# Reviewing an antibody interface on a Pirellulaceae BON domain

The surface covered by this antibody Fv lay on a BON domain-containing protein from Pirellulaceae. It comprised one face of a helix, nearby strand positions and the loop that ends the chain. All structures and outcomes here were computed, and none was tested experimentally.

Target: MIPNPTIDDICRKIETSVQRVASITELRCTNEDGKFVLHGRASSREEALLAGVAARLVPGVQTISSELKVSRS

Starting Fv: VH: QVQLQQPGAELVKPGASVKMSCKASGYTFTRSYITWVKQRPGQGLEWIGDIDADDGETNYNEKFKSKATLTVDTSSSTAYMQLRSLTSEDSAVYYCARGDGYNWLEIGGYKYWGQGTSVTVSS VL: DIVLTQSPVSLAVSLGQRATISCRASESLSGIFYDDLYWYQQKPGQAPKLLIYRASNLASGIPARFSGSGSRTDFTLTIHPVEADDVATYYCQQDLSGPPTFGGGTKLEIK

Folding the sequences together gives this model.
Amino acid sequence: MIPNPTIDDICRKIETSVQRVASITELRCTNEDGKFVLHGRASSREEALLAGVAARLVPGVQTISSELKVSRS
Amino acid sequence: QVQLQQPGAELVKPGASVKMSCKASGYTFTRSYITWVKQRPGQGLEWIGDIDADDGETNYNEKFKSKATLTVDTSSSTAYMQLRSLTSEDSAVYYCARGDGYNWLEIGGYKYWGQGTSVTVSS
Amino acid sequence: DIVLTQSPVSLAVSLGQRATISCRASESLSGIFYDDLYWYQQKPGQAPKLLIYRASNLASGIPARFSGSGSRTDFTLTIHPVEADDVATYYCQQDLSGPPTFGGGTKLEIK
Repeated sequence: MIPNPTIDDICRKIETSVQRVASITELRCTNEDGKFVLHGRASSREEALLAGVAARLVPGVQTISSELKVSRS
Repeated sequence: QVQLQQPGAELVKPGASVKMSCKASGYTFTRSYITWVKQRPGQGLEWIGDIDADDGETNYNEKFKSKATLTVDTSSSTAYMQLRSLTSEDSAVYYCARGDGYNWLEIGGYKYWGQGTSVTVSS
Repeated sequence: DIVLTQSPVSLAVSLGQRATISCRASESLSGIFYDDLYWYQQKPGQAPKLLIYRASNLASGIPARFSGSGSRTDFTLTIHPVEADDVATYYCQQDLSGPPTFGGGTKLEIK
């Protein structure tokens, strides 16, 4: 069985959408137990929230889980 | 069930150091920040700093930057705070606390608290 | 640092009545998505307990007689009806910018 191309395609769209609006380093999308999960480092809590909003704009993404680390600066 | 366990009391001499623990259970320790808060008798609450339990990255209130050192031991799910050069101003209850989640979905407040460690600096 | 000023410093309220506690911030607490203001209850000898997050949201396990309102710089915690179990000190807290800071506290007693 090949990997799930639809999931990988959605994750690539999520990453592109997030990168357009938020400064997230080491940004990576995964699907864990049927849930899309964002990984990376946000420069603030508001950047992390923007990342979540941008991810939910991608068609087929109803929910997104966060593993984003947030630095205080 | 999330729990943060702290020793109840420490009696210490001026000029000494004290290191107190905050042992976490009931959740994945490395997916949270541990926050430390000071409360002097009859006074309000002061944020000391926090530490990322995953990589040990710290943030300090400038007021406490020269006083406190935060560390974690992931193998024992324990956060530590060391206070140095103790004076009577350091006599207080010190709490550790945790938010309800990691990063951008976190409610920003502190839902889970330890019972506090009472530090008394004797003259 | 953002200063939070609570009023009154203390109040006494009859059982069944309404208690109103104010928190004023030295600068706006409005972020992009919400006001970054929290309310805690602390009873003697206990750790603070989260009541309200993001200005107006009731934390899980907290009775509905607690409510939060306000925006930007002016926030209110309301307790109605007041019960004996509500004897405590109440603190507001912000986490928008700089170090998180707490208000000076408001002590609620039953008269």

Numbering is sequential along each chain. Binder residues carry HC (heavy chain) or LC (light chain), and unprefixed residues are the target's. Each mutant was built on and compared with the template, the best design up to that point.

## CDR-H2 and CDR-H3 along the strand and helix

Mutant 1 was HC D52→F + HC W104→I. The aspartate had grazed K69, while the tryptophan had contacted A48, L49, G52, I64 and L68 and hydrogen-bonded to S66. The target was predicted to be bound better, and this became the template. The pose shifted: the phenylalanine lay against E67 and K69, the isoleucine touched only L49, and HC R31 gained a salt bridge to E32. A ring covering the lysine's aliphatic stem may have helped, though neither substitution was isolated.

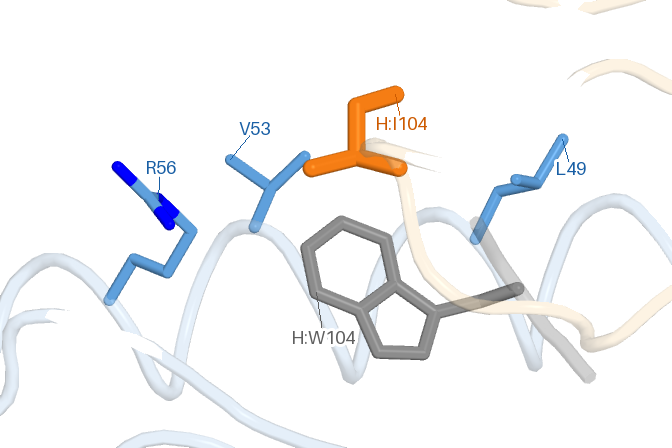
HC W104→I near L49, V53 and R56, with the old binder overlaid on the new pose, the old side chain gray, the new one orange and target residues blue. Here and below, any dashes link polar atoms that lie close in one sampled model; some don't hold up in repeat predictions, and the text doesn't count them.

Mutant 2, HC E57→D, shortened an acid that had formed salt bridges with R41 and K69. It bound better in the model and was carried forward. The aspartate still paired with R41 and lay against K69, but lost that salt bridge, so the contacts did not explain the gain.

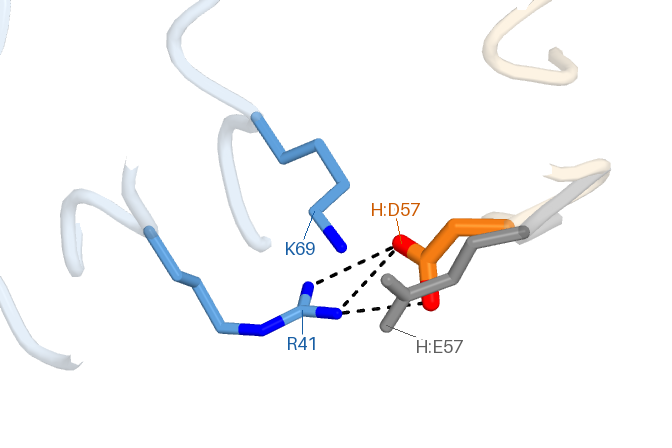
HC E57→D beside R41 and K69.

Mutant 3 was HC N103→D + LC D36→S. The asparagine had hydrogen-bonded to the I64 backbone, and the aspartate had paired with R45. Predicted binding increased, and both substitutions entered the template. HC D103 formed a salt bridge with R56 and touched S66, while LC S36 only brushed R45. Pairing with R56 may have outweighed the lost bridge.

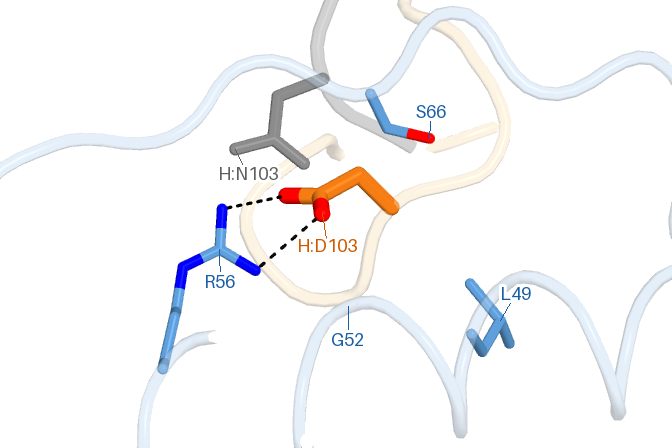
HC N103→D among L49, G52, R56 and S66, with the old binder overlaid on the new pose.

Mutant 4, HC L105→A, trimmed a leucine resting on R56. It was expected to hold the target about as tightly as the template, which stayed. The alanine hardly reached R56, suggesting that this contact contributed little.

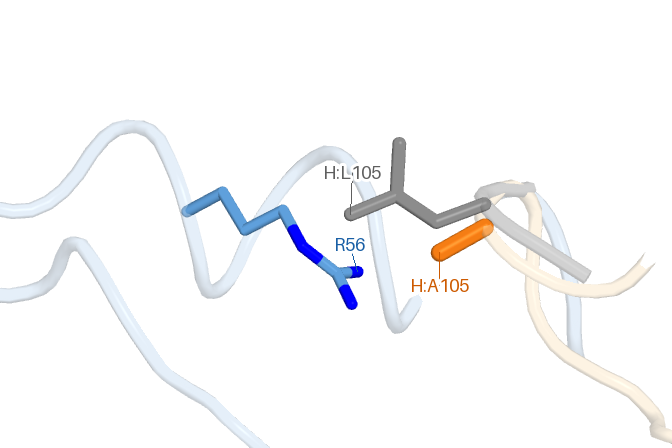
HC L105→A beside R56.

## The charged residues around the helix and tail

Mutant 5 was HC R31→K + HC F52→D. The arginine had bridged E32 and E67, and the phenylalanine had covered K69. Modelled affinity fell far below the template's, and no reliable pose emerged. Since lysine preserves the charge, removing the ring seemed the likelier cause.

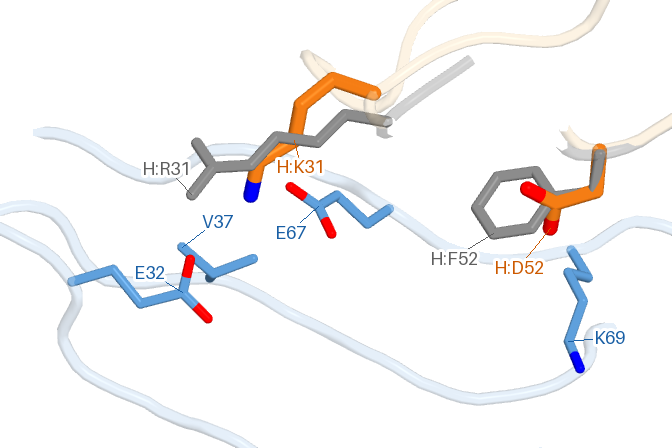
HC R31→K + HC F52→D overlaid on the earlier pose, near E32, V37, E67 and K69.

Mutant 6, HC D50→N, neutralized a salt-bridge partner of R72. Predicted binding was essentially unchanged, and the template stood. The asparagine scarcely met R72, but the LC G98 backbone gained a hydrogen bond to it, perhaps compensating.

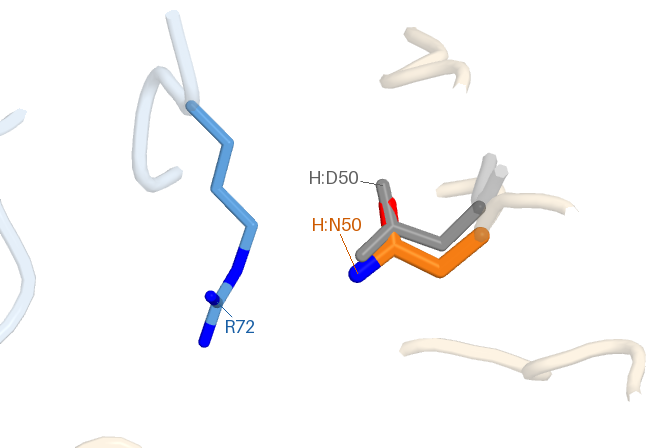
HC D50→N beside R72.

Mutant 7 was HC D103→Y + LC G31→T. The aspartate had engaged R56 and S66, and the glycine had skimmed E46. The target was predicted to be bound far worse. The complex could not be placed with confidence; losing the charge pair or constraining the flexible glycine position could have been responsible.

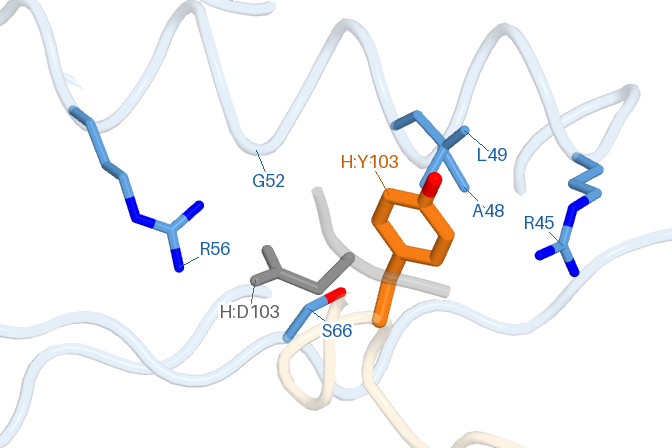
HC D103→Y overlaid on the earlier pose, near R45, L49, R56 and S66.

Mutant 8 was HC R31→K + LC P100→I. The arginine had paired with E32 and E67, and the proline had rested against R72. It bound better in the model and became the template. Both replacements kept those contacts. HC N59 reached S71, LC S36 hydrogen-bonded to R45 and the LC G98 backbone to R72, while HC D50 lost its salt bridge. Replacing proline may have let CDR-L3 settle around R72. The lysine's presence here also pointed to HC F52→D as the problem in mutant 5.

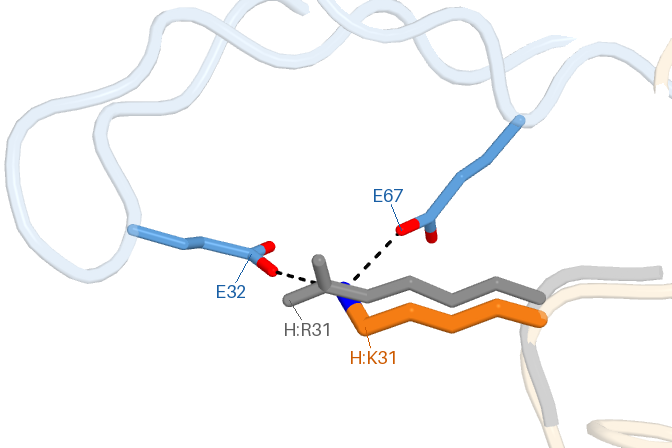
HC R31→K beside E32 and E67.

Mutant 9, HC D57→G + HC D103→F, removed the acids paired with R41 and R56, respectively. Predicted binding dropped sharply. The glycine made no lasting contact, and the phenylalanine lay along I64, S65 and S66. Salt bridges gained elsewhere apparently could not make up for the losses.

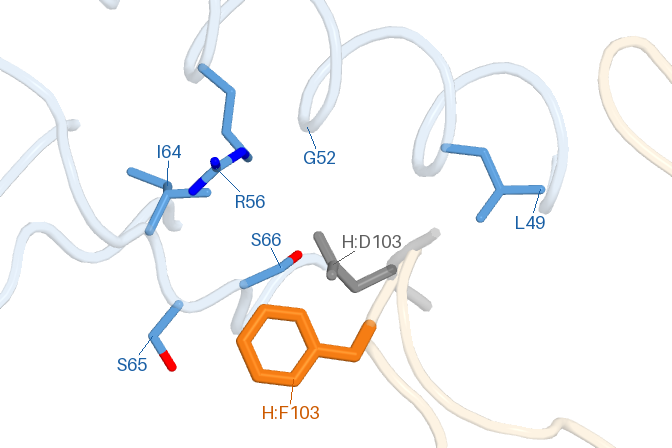
HC D103→F near R56, I64, S65 and S66.

## The helical face and its neighbors

Mutant 10 was HC L105→Y + LC S97→R. The leucine had leaned on R56, and the serine had grazed R72. It was expected to hold the target far more loosely. The tyrosine only brushed R45 and R56, and the arginine found no stable partner. Hydrogen bonds from LC S36 and LC D95 to R45 disappeared, and LC R54 came close to R45. Added positive charge probably suited this arginine-rich surface poorly.

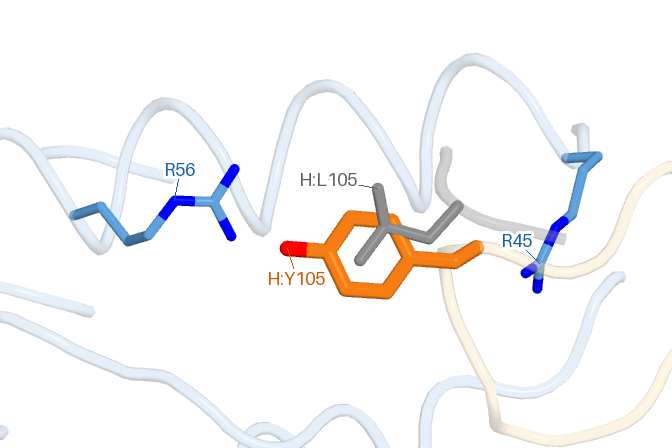
HC L105→Y near R45 and R56, with the old binder overlaid on the new pose.

Mutant 11, HC L105→F, again replaced the leucine on R56. Modelled affinity roughly equalled that of the template, which was retained. The phenylalanine kept the contact. A ring was thus tolerated, implicating LC S97→R or the tyrosine hydroxyl in mutant 10.

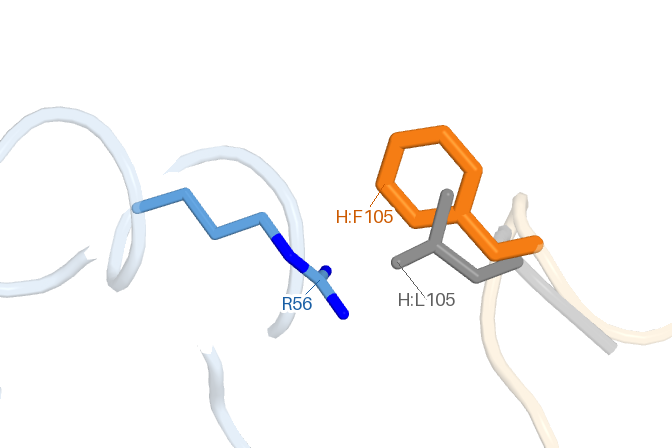
HC L105→F beside R56.

Mutant 12 was LC F33→E + LC D95→N. The phenylalanine had covered L49, L50 and V53, while the aspartate had paired with R45 and made backbone hydrogen bonds to R45 and R72. Predicted binding weakened greatly. The glutamate touched V53 and formed a salt bridge with R56 but left both leucines. The asparagine kept hydrogen bonds without the charge pair, and HC Y102 lost its hold on R45, V70 and R72. The new bridge probably could not replace the hydrophobic cover and the R45 pairing.

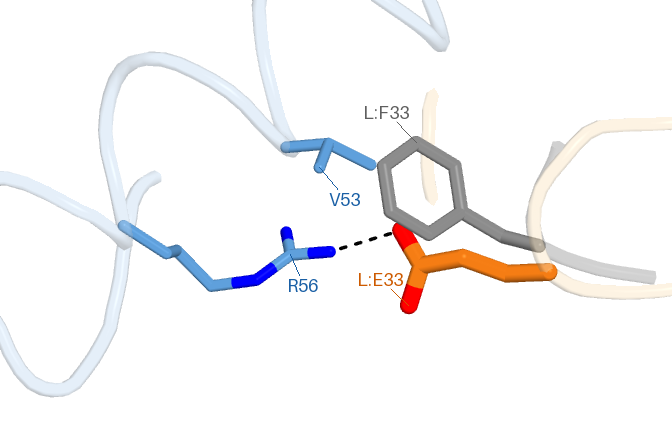
LC F33→E near V53 and R56, with the old binder overlaid on the new pose.

Mutant 13 was HC D55→Y + LC Y34→N. The aspartate had paired with K69, and the tyrosine had hydrogen-bonded to R45 while lying against it and L49. The target was predicted to be bound worse. Neither new residue held a contact, although HC D54 took over the K69 bridge. Asparagine was probably too short to replace the tyrosine.

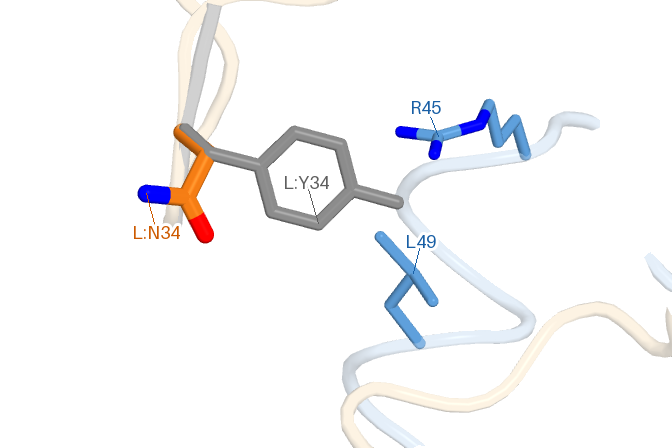
LC Y34→N near R45 and L49.

## CDR-L3 and CDR-H3 around R72

Mutant 14 was HC D50→N + LC G98→P. The aspartate had by then only grazed R72, whereas the glycine backbone had hydrogen-bonded to it. Binding in the model was far worse, with no dependable pose. HC D50→N had been neutral on an earlier template, so proline's rigid backbone was the likelier cause.

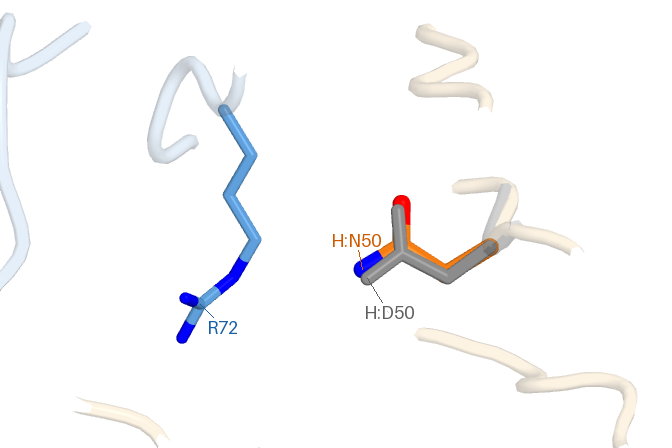
HC D50→N overlaid on the earlier pose, beside R72.

Mutant 15, LC S97→W + LC G98→Q, replaced a serine at the fringe of R72 and the glycine bonded to it. Predicted binding decreased steeply. The tryptophan hardly met R72, and the glutamine touched S73 instead. HC W47, HC N59 and HC Y102 all lost contacts with R72, suggesting that the added bulk displaced the arginine.

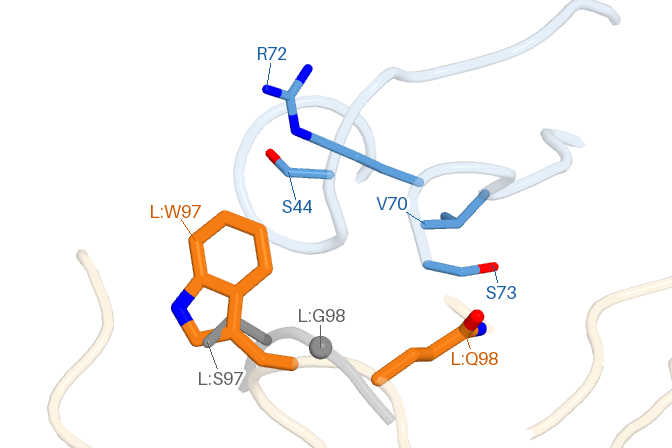
LC S97→W + LC G98→Q near S44, V70, R72 and S73.

Mutant 16 was HC Y102→A + HC I104→F. The tyrosine had contacted R45 and V70 and hydrogen-bonded to R72 and, through its backbone, S66; the isoleucine had touched V53. A much looser hold was predicted. The alanine kept only a backbone bond to S66, the phenylalanine lay on L49 and G52, and HC D103 lost its R56 bridge. Either substitution could have unseated the loop.

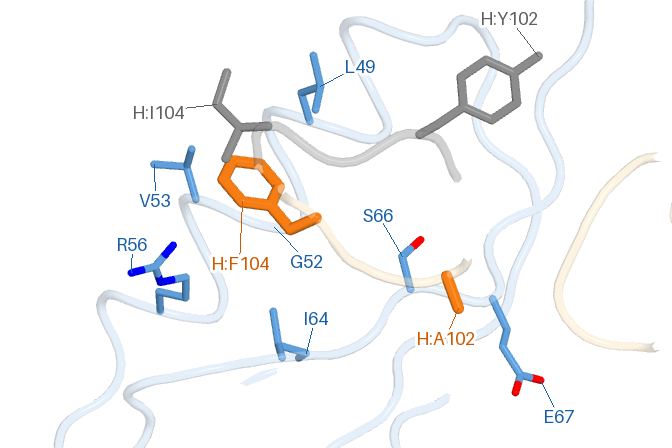
HC Y102→A + HC I104→F near L49, G52, V53, R56 and S66, with the old binder overlaid on the new pose.

Mutant 17, LC Y34→T + LC G98→Y, replaced the tyrosine on R45 and L49 and the glycine at R72. Modelled affinity trailed the template's by a wide margin, and the pose was uncertain. Both the helix and the tail may have lost support.

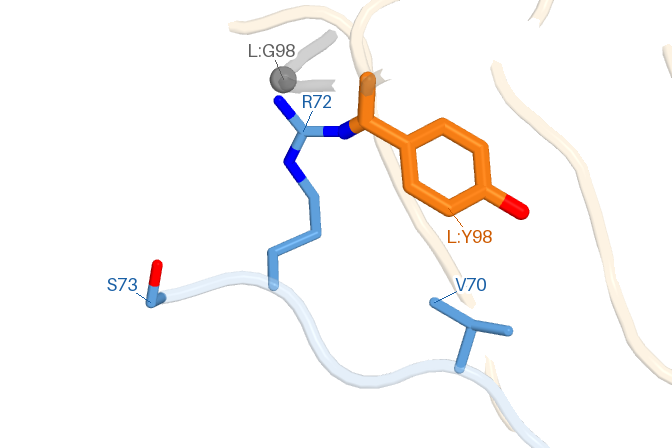
LC G98→Y near V70, R72 and S73.

Mutant 18 was LC G98→R + LC P99→K. The glycine had bonded to R72, and the proline had skimmed S73. Predicted binding weakened severely, without a trustworthy pose. Positive charges beside R72, an altered loop shape or both could have accounted for this.

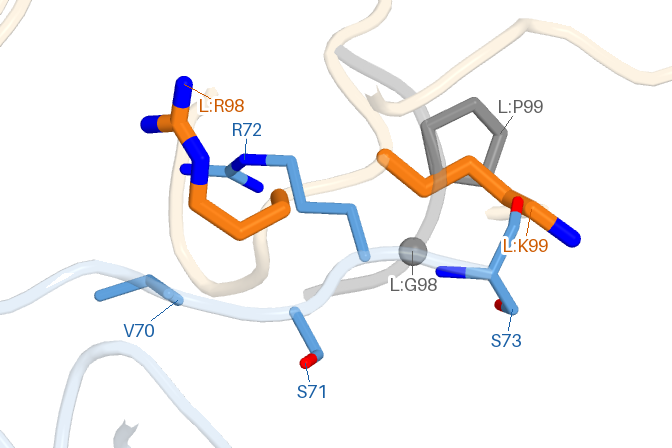
LC G98→R + LC P99→K overlaid on the earlier pose, near V70, S71, R72 and S73.

## The interface as a whole

Mutant 8 was the best design overall, with a confidently modelled interface and predicted binding far better than the starting Fv's. It carried HC R31→K + HC D52→F + HC E57→D + HC N103→D + HC W104→I + LC D36→S + LC P100→I.

Final Fv: VH: QVQLQQPGAELVKPGASVKMSCKASGYTFTKSYITWVKQRPGQGLEWIGDIFADDGDTNYNEKFKSKATLTVDTSSSTAYMQLRSLTSEDSAVYYCARGDGYDILEIGGYKYWGQGTSVTVSS VL: DIVLTQSPVSLAVSLGQRATISCRASESLSGIFYDSLYWYQQKPGQAPKLLIYRASNLASGIPARFSGSGSRTDFTLTIHPVEADDVATYYCQQDLSGPITFGGGTKLEIK

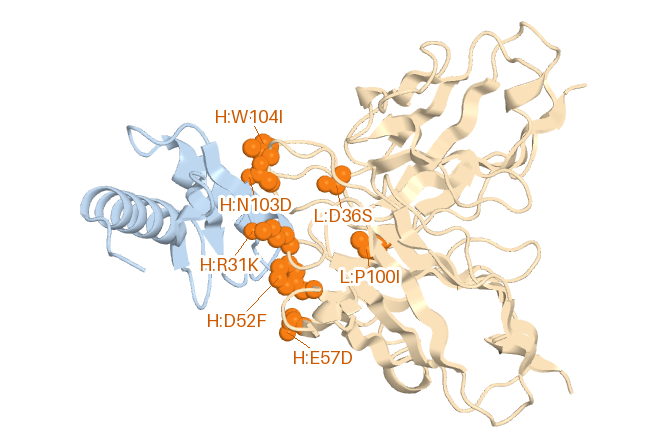
The final complex, with the target pale blue, the binder pale orange and side chains that differ from the start as orange spheres.

The predictions favored hydrophobic cover for L49, L50 and V53, supplied by LC F33, LC Y34 and HC I104, and a ring against K69 at HC F52. Around these, they favored complementary charges: HC D57 for R41, HC D103 for R56, HC D55 for K69, LC D95 for R45 and HC K31 for E32 and E67. R72 was best enclosed by HC W47, HC N59, HC Y102 and LC I100, with hydrogen bonds from the backbone of a compact CDR-L3. HC L105 tolerated alanine or phenylalanine, and HC D50 did not need its charge when tested alone.

The predictions disfavored replacing LC G98, adding bulk or positive charge beside it, putting aromatics in place of HC D103, and stripping the rings from HC F52, HC Y102, LC F33 or LC Y34. These warnings came from paired substitutions, so each position's share remained an inference.